Interviewer: The target is deoxycytidine triphosphate deaminase from Brachyspira.

Target sequence: MILSGLEIEKNLGKDIIIEPFNRKQLNSNSYNVKLHNKLLVYKDNVLDMKKPNSVKEIIIPESGYELKPNELYLGRTLEYTNTKKFVPMIEGRSSIGRLGIFIHITAGFGDVGFAGYWTLEIFCIKPIIIYPGVEIAQLYYHTIDGEYEEYTSSKYQNNTDVQPSMLYKDFK

Starting minibinder: SFEDPSLTPAEQRARNARYIVLNRGFLRRMRAEVRWLERQGLAGSPRHDYVAALVEALEDAIAELEALQ

A model of the two together, with the target as the first chain:
């Protein structure tokens, strides 16, 4: 089952932490999250899963930044989250989907106990100008039945910024 | 706009043809997911509404790209 917005608010400061929290971003069954102004783009034409691939940093200006179609951009939520008892999920908003923007998550996705900023994989099908602080995605929470193991992966836990792939650490 | 002044017209036509193929693949998969979510009783969920919006955007993008070819 999905928590209602009232249940998300009831759990704030307990099993659900969202910082900063603004009630205007709360929906009937989700919470809208904002895009931080930092993006990463992989520099190399060919990525090697055995290497910490080089990235280029982009700071989205207040005047907007044009995303190119068929390119992978890594962003992050403005908000820090820490979730216990519930399975946290991020999806794009329907208004973002109507602009042809695909949103996916790479760090601690769907695990109870995840703490940190969400790294967003951003891909657009059409050239689009984006802005810092746009409510680009929404958090929603599933209940979990029975006993659960907490998220313990150190690759992405308690991240403080946009995180590129850490897969190369598996080959050490 | 799909226009890119750093590309020749031939390069733009080739790129747009690749985008059409890619976007048709995305469209097929997103349509299937919308139908699956509806069969699961998840119409109106955050995932369903987002993916349904992507379907509309994909249809519009493909139509625009085809008109340019």
């Amino acid at each position: 089952m999905i928590l209602s917005g009232l249940e998300i608010e009831k759990n704030l400061g307990k099993d659900i932490i969202i910082e900063p929290f603004n009630r205007k971003q709360l929906n009937s069954n989700s919470y809208n999250v904002k895009l931080h102004n930092k993006l990463l783009v992989y520099k190399d034409n060919v990525l090697d899963m055995k290497k910490p691939n080089s990235v280029k940093e982009i700071i989205i200006p207040e005047s907007g930044y044009e995303l190119k179609p068929n390119e992978l951009y890594l962003g992050r939520t403005l908000e820090y989250t820490n979730t216990k008892k519930f399975v946290p999920m991020i999806e794009g908003r329907s208004s973002i989907g109507r602009l042809g923007i695909f949103i996916h998550i790479t760090a601690g996705f769907g695990d109870v106990g995840f703490a940190g900023y969400w790294t967003l994989e951003i891909f657009c099908i059409k050239p689009i100008i984006i802005y810092p602080g746009v409510e680009i995605a929404q958090l929603y929470y599933h209940t979990i039945d029975g006993e659960y193991e907490e998220y313990t992966s150190s690759k992405y836990q308690n991240n403080t910024d946009v995180q590129p792939s850490m897969l190369y650490k598996d080959f050490k | 706009s799909f226009e890119d002044p750093s590309l020749t017209p031939a390069e733009q036509r080739a790129r747009n043809a690749r985008y059409i193929v890619l976007n048709r693949g995305f469209l097929r998969r997103m349509r299937a997911e919308v139908r699956w979510l509806e069969r699961q009783g998840l119409a109106g969920s955050p995932r369903h509404d987002y993916v349904a919006a992507l379907v509309e955007a994909l249809e519009d993008a493909i139509a625009e790209l085809e008109a340019l070819q």

Designer: However plausible, all the structures and binding effects here are predictions, not measurements.

Interviewer: What do the binder substitutions Ser1→Asp and Tyr50→Leu do?

Designer: Ser1, in a loop, grazes target Pro127. Tyr50, on helix 2, lies against target Gly92, Arg93 and Gly97 and hydrogen-bonds to the backbone of Ile101 and Ile103. Predicted affinity is far lower than at the start. No reliable pose emerges, so neither substitution can be singled out.

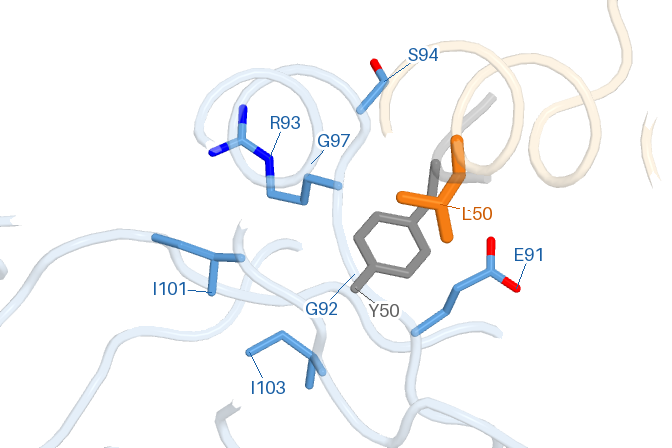
Tyr50→Leu near target Gly92, Ile101 and Ile103, with the old side chain gray, the new one orange and target residues blue. Each close-up shows one of several predicted models, with close polar atoms joined by dashes; a bond that most other predictions lack is treated as absent in the text.

Interviewer: And Tyr50→Phe, removing the hydroxyl that meets that backbone?

Designer: It scores level with the start. The hydrogen bonds go, but the ring stays, adding packing against target Glu91, Phe102 and Ile103, which may compensate.

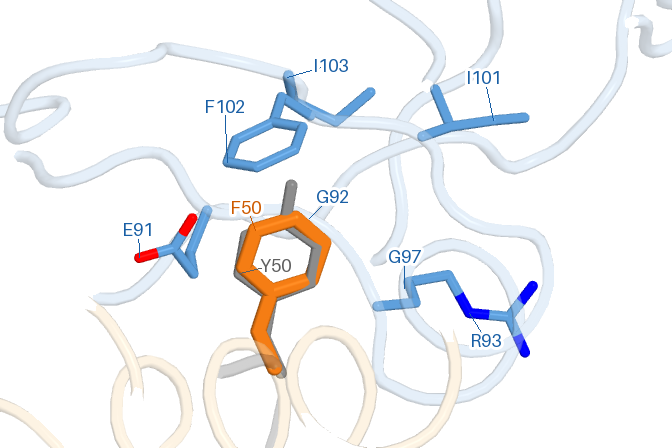
Tyr50→Phe beside target Glu91, Phe102 and Ile103.

Interviewer: What about Tyr50→Gln with Ala61→Tyr?

Designer: Besides the ring at target Gly92, this replaces a helix 2 alanine touching target Ile125. The predicted loss is large. Without a dependable pose, contacts cannot explain it.

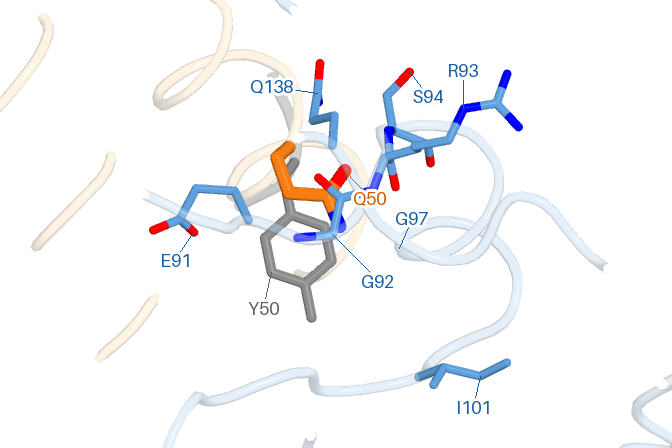
Tyr50→Gln, overlaid on the earlier design's pose, near target Gly92 and Gly97.

Interviewer: And Tyr50→Trp with Ala53→Asn?

Designer: Ala53, a turn beyond Tyr50, nestles against target Ser94, Gly97 and Arg98. The variant scores far below the start. Asn53 hydrogen-bonds to Arg98, but Trp50 lacks the backbone bonds, and binder positions 50, 53 and 54 all lose Gly97. The added bulk may push the helix away.

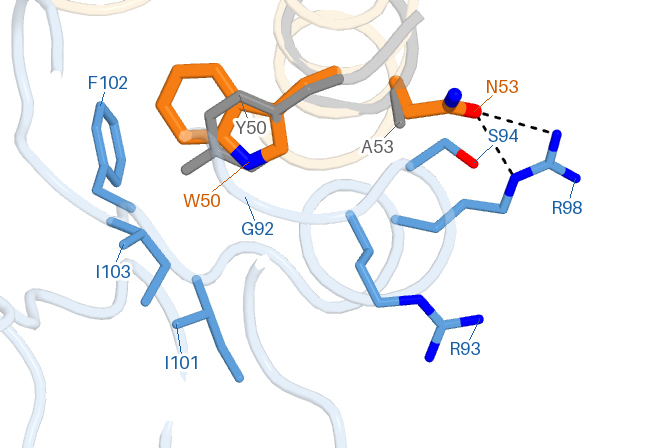
Tyr50→Trp and Ala53→Asn near target Gly92, Ser94 and Arg98.

Interviewer: On helix 1, how do Tyr19→Trp and Asn23→Tyr fare?

Designer: Tyr19 rests on target Pro69 and Asn70, while Asn23 hardly reaches target Ile125. Predicted affinity is higher, making this the running best. Trp19 keeps the same partners. Tyr23 packs against Asn70 and Ile125, hydrogen-bonding to the former and to the latter's backbone. That probably outweighs the contacts binder Phe26 and Tyr50 lose with target Phe102 and Arg93, though Trp19 may also contribute.

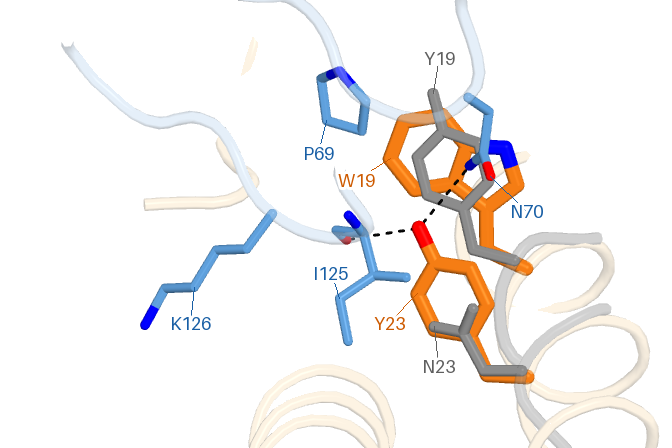
Asn23→Tyr and Tyr19→Trp beside target Pro69, Asn70 and Ile125.

Interviewer: Carrying both forward, what does Leu22→Met do?

Designer: Leu22, on helix 1, only brushes target Asn70. Predicted affinity is essentially unchanged. Methionine is equally peripheral, which probably explains it, and leucine stays.

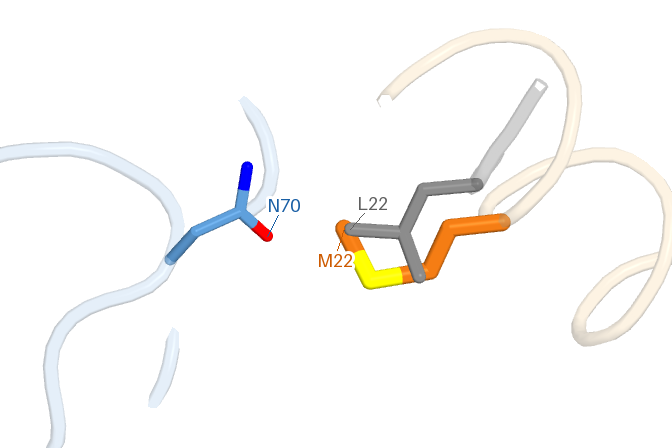
Leu22→Met near target Asn70.

Interviewer: And Tyr50→Gly?

Designer: Tyrosine here covers target Gly92 and Gly97 and makes its two backbone bonds. Glycine scores below the running best. It merely skims target Glu91 and Gly92, and binder Leu54 loses target Gly100, suggesting that this patch needs filling.

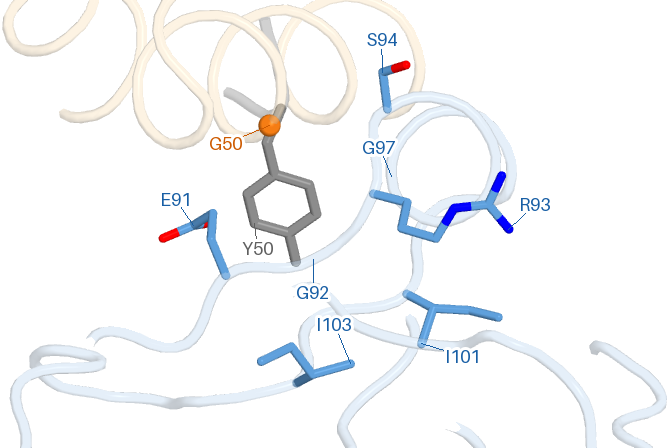
Tyr50→Gly near target Glu91, Gly92 and Gly97.

Interviewer: What about Tyr23→Phe, where the binder hydrogen-bonds to target Asn70 and Ile125?

Designer: That brings a large predicted loss. The ring still touches both residues, but both bonds disappear. Since only the hydroxyl is removed, those bonds appear important.

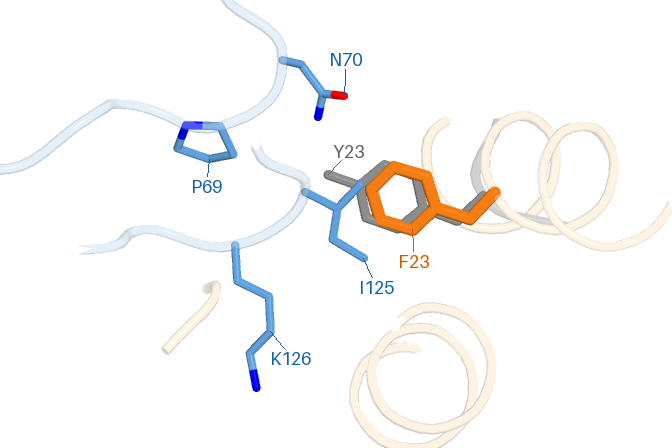
Tyr23→Phe beside target Asn70 and Ile125.

Interviewer: And Ala53→Tyr, replacing the methyl against target Ser94, Gly97 and Arg98?

Designer: Predicted affinity is much lower. Tyrosine keeps those neighbours and hydrogen-bonds to Arg98, but that arginine loses its salt bridge with binder Glu56 and its packing with binder Ala57. The ring probably crowds it out of place.

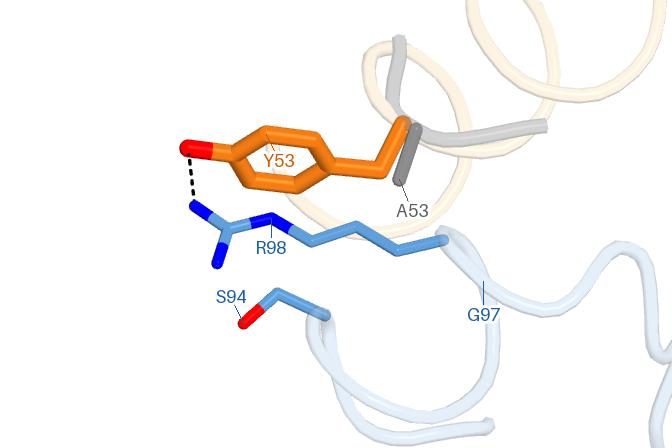
Ala53→Tyr near target Ser94, Gly97 and Arg98.

Interviewer: What happens with Glu56→Gln, neutralizing the helix 2 side of that salt bridge?

Designer: It roughly ties the running best and is not kept. Glutamine makes no lasting target contact, while binder Tyr50 regains target Arg93. The bridge seems dispensable, as exposed ones often are.

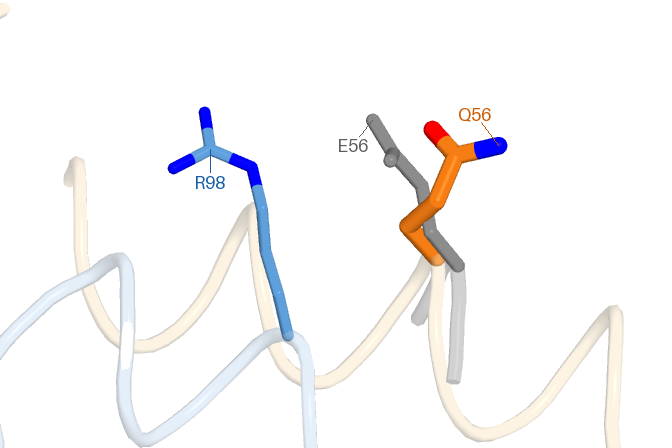
Glu56→Gln near target Arg98.

Interviewer: And Pro46→Ser with Glu56→Lys?

Designer: Pro46, early in helix 2, touches target Tyr140, and Glu56 pairs with target Arg98. The result is a predicted loss. Ser46 and the backbone of binder Arg47 hydrogen-bond to target Glu91, but the Tyr140 contact goes, Lys56 finds no steady partner, and binder Ala57 loses Arg98. Lost packing or repulsion between lysine and arginine could be responsible.

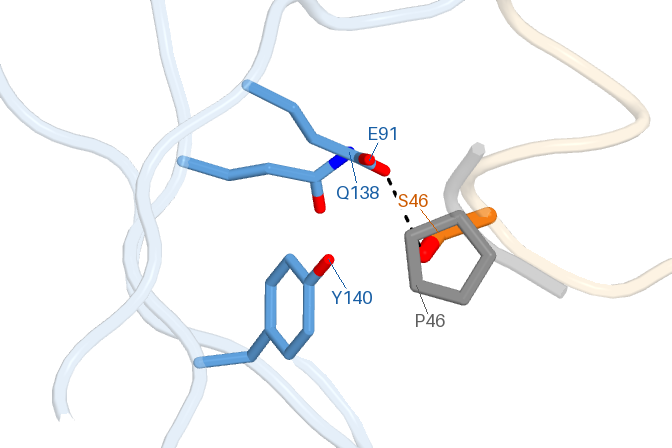
Pro46→Ser near target Glu91, Gln138 and Tyr140.

Interviewer: How about Tyr23→Asn with Leu54→Tyr?

Designer: Tyr23 links target Asn70 and Ile125, while Leu54, on helix 2, covers target Gly97, Gly100 and Phe102. This scores far below the running best. Asn23 scarcely reaches its partners, and Tyr54 trades Gly97 for target Ile101 and Ile125. Losing Tyr23's bonds may be enough, so Tyr54's own effect is unclear.

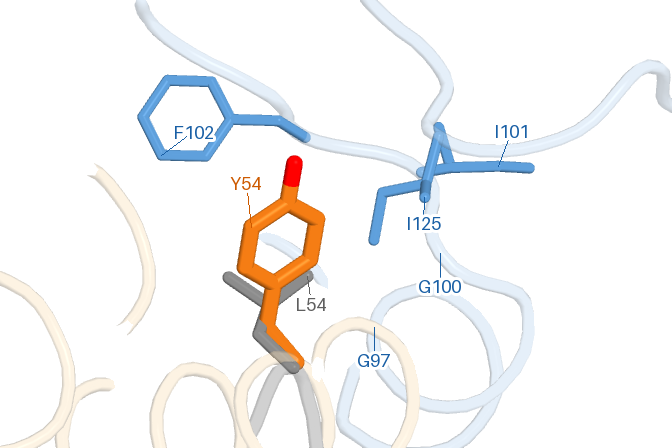
Leu54→Tyr among target Gly97, Gly100, Phe102 and Ile125.

Interviewer: And Tyr50→Val with Ala61→Leu, changing the ring on target Gly92 and Gly97 and the methyl on target Ile125?

Designer: Predicted affinity is far lower. Val50 touches target Gly92 and Arg93 without the backbone bonds. Leu61 adds target Lys126, but binder Phe2, Trp19 and Tyr23 lose packing with target Pro127, Pro69 and Asn70, respectively. Either substitution might shift the binder.

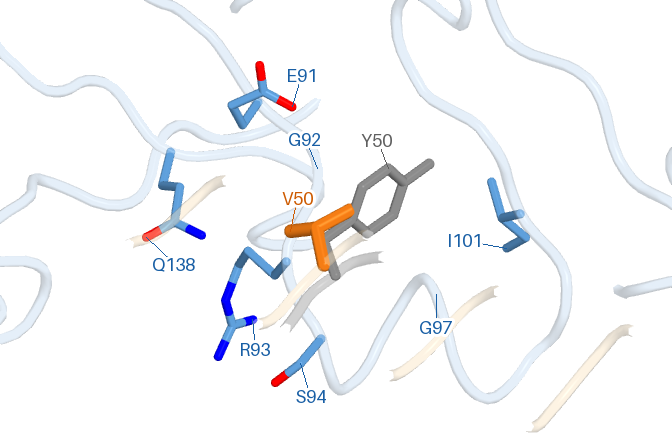
Tyr50→Val near target Gly92, Arg93 and Gly97.

Interviewer: What does Ala53→Gly do at the contact with target Ser94, Gly97 and Arg98?

Designer: The prediction hardly moves, so alanine stays. Glycine only skims those residues, while binder Tyr50 regains target Arg93. Being small seems to matter more here than the methyl's packing.

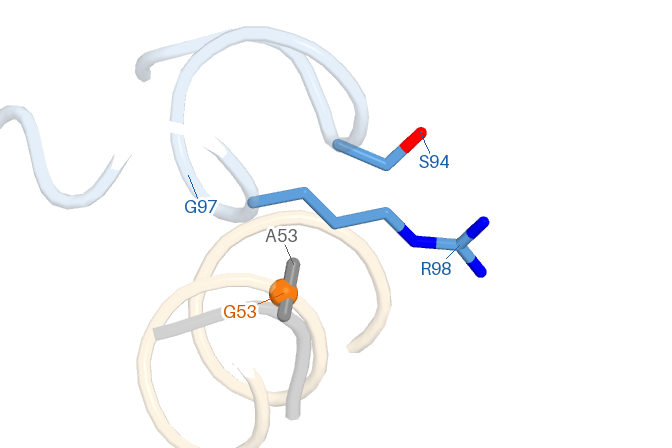
Ala53→Gly beside target Ser94, Gly97 and Arg98.

Interviewer: And Ala57→Leu, where helix 2 leans on target Arg98?

Designer: It gives a large predicted loss. Leucine also reaches target Leu99, Gly100, Ile125 and Lys126, but binder Glu56 loses its salt bridge and binder Ala61 slips from Ile125 to Lys126. The extra contacts likely reflect crowding.

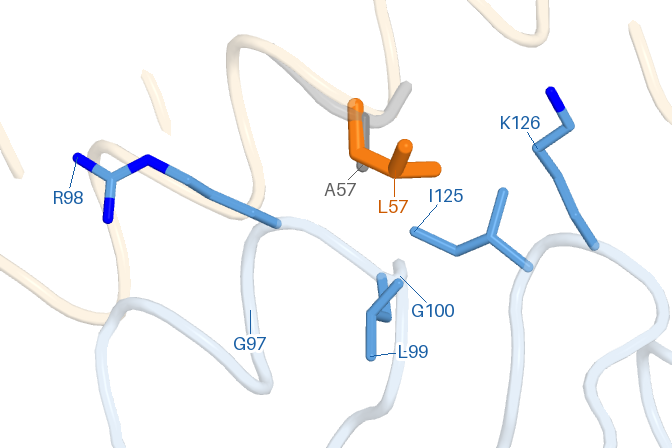
Ala57→Leu among target Arg98, Leu99, Ile125 and Lys126.

Interviewer: What about Ala61→Val, at the contact with target Ile125?

Designer: It scores above the running best and takes its place. Valine keeps Ile125 and adds target Lys126, so its compact branch plausibly fills spare room without disturbing its neighbours.

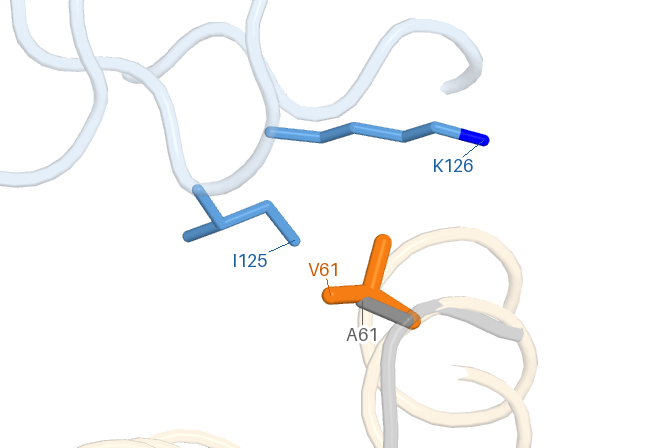
Ala61→Val beside target Ile125 and Lys126.

Interviewer: From there, what do Tyr23→Phe and Ala53→Gly do together?

Designer: Tyr23 bonds to target Asn70 and Ile125, and Ala53 meets target Ser94, Gly97 and Arg98. Predicted affinity is lower. Phe23 packs without hydrogen bonds, Gly53 makes only glancing contact, and binder Tyr50 loses packing with target Glu91. Given the earlier single substitutions, the missing hydroxyl is the likelier cause.

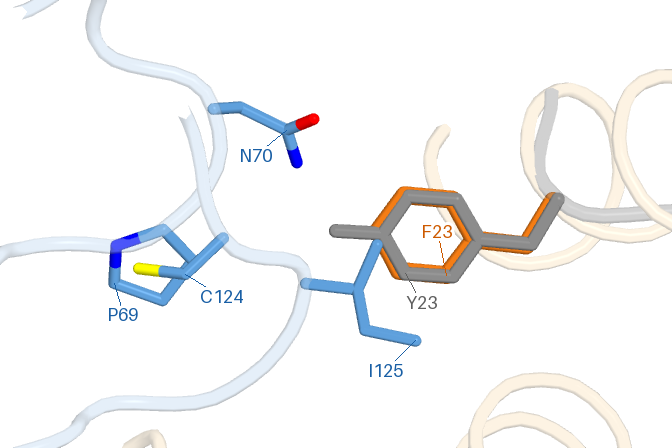
Tyr23→Phe near target Asn70, Cys124 and Ile125.

Interviewer: Which design is best overall?

Designer: The one carrying Tyr19→Trp, Asn23→Tyr and Ala61→Val. It scores far above the start, with a confidently predicted interface.

Its sequence: SFEDPSLTPAEQRARNARWIVLYRGFLRRMRAEVRWLERQGLAGSPRHDYVAALVEALEDVIAELEALQ

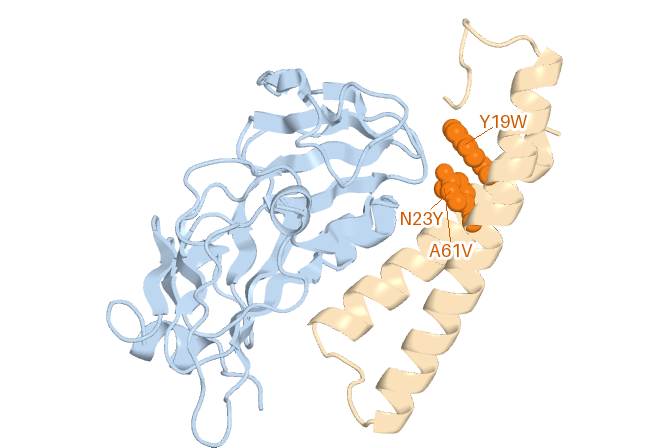
The final complex, with the target pale blue, the binder pale orange and side chains changed from the start as orange spheres.

Interviewer: What does this target want from a binder?

Designer: The predictions favor tyrosine at binder position 23, bonding to target Asn70 and the Ile125 backbone. Tryptophan at 19 accompanies it, though its own contribution is unknown. Binder position 50 suits tyrosine or phenylalanine, whose ring can lie against target Gly92 and Gly97. The same hydroxyl thus looks vital at 23 and optional at 50.

Further along helix 2, they favor alanine or glycine at 53, alanine at 57, and valine at 61 against target Ile125 and Lys126. Binder Leu54 and Leu58 supply hydrophobic packing, while Arg47 and Glu64 form salt bridges with target Glu91 and Lys126, although no variant isolates their value. Binder position 22 tolerates methionine, and 56 glutamine.

The predictions argue against removing the hydroxyl at 23, giving up the ring at 50, or putting bulk beside target Arg98, even when that bulk adds contacts.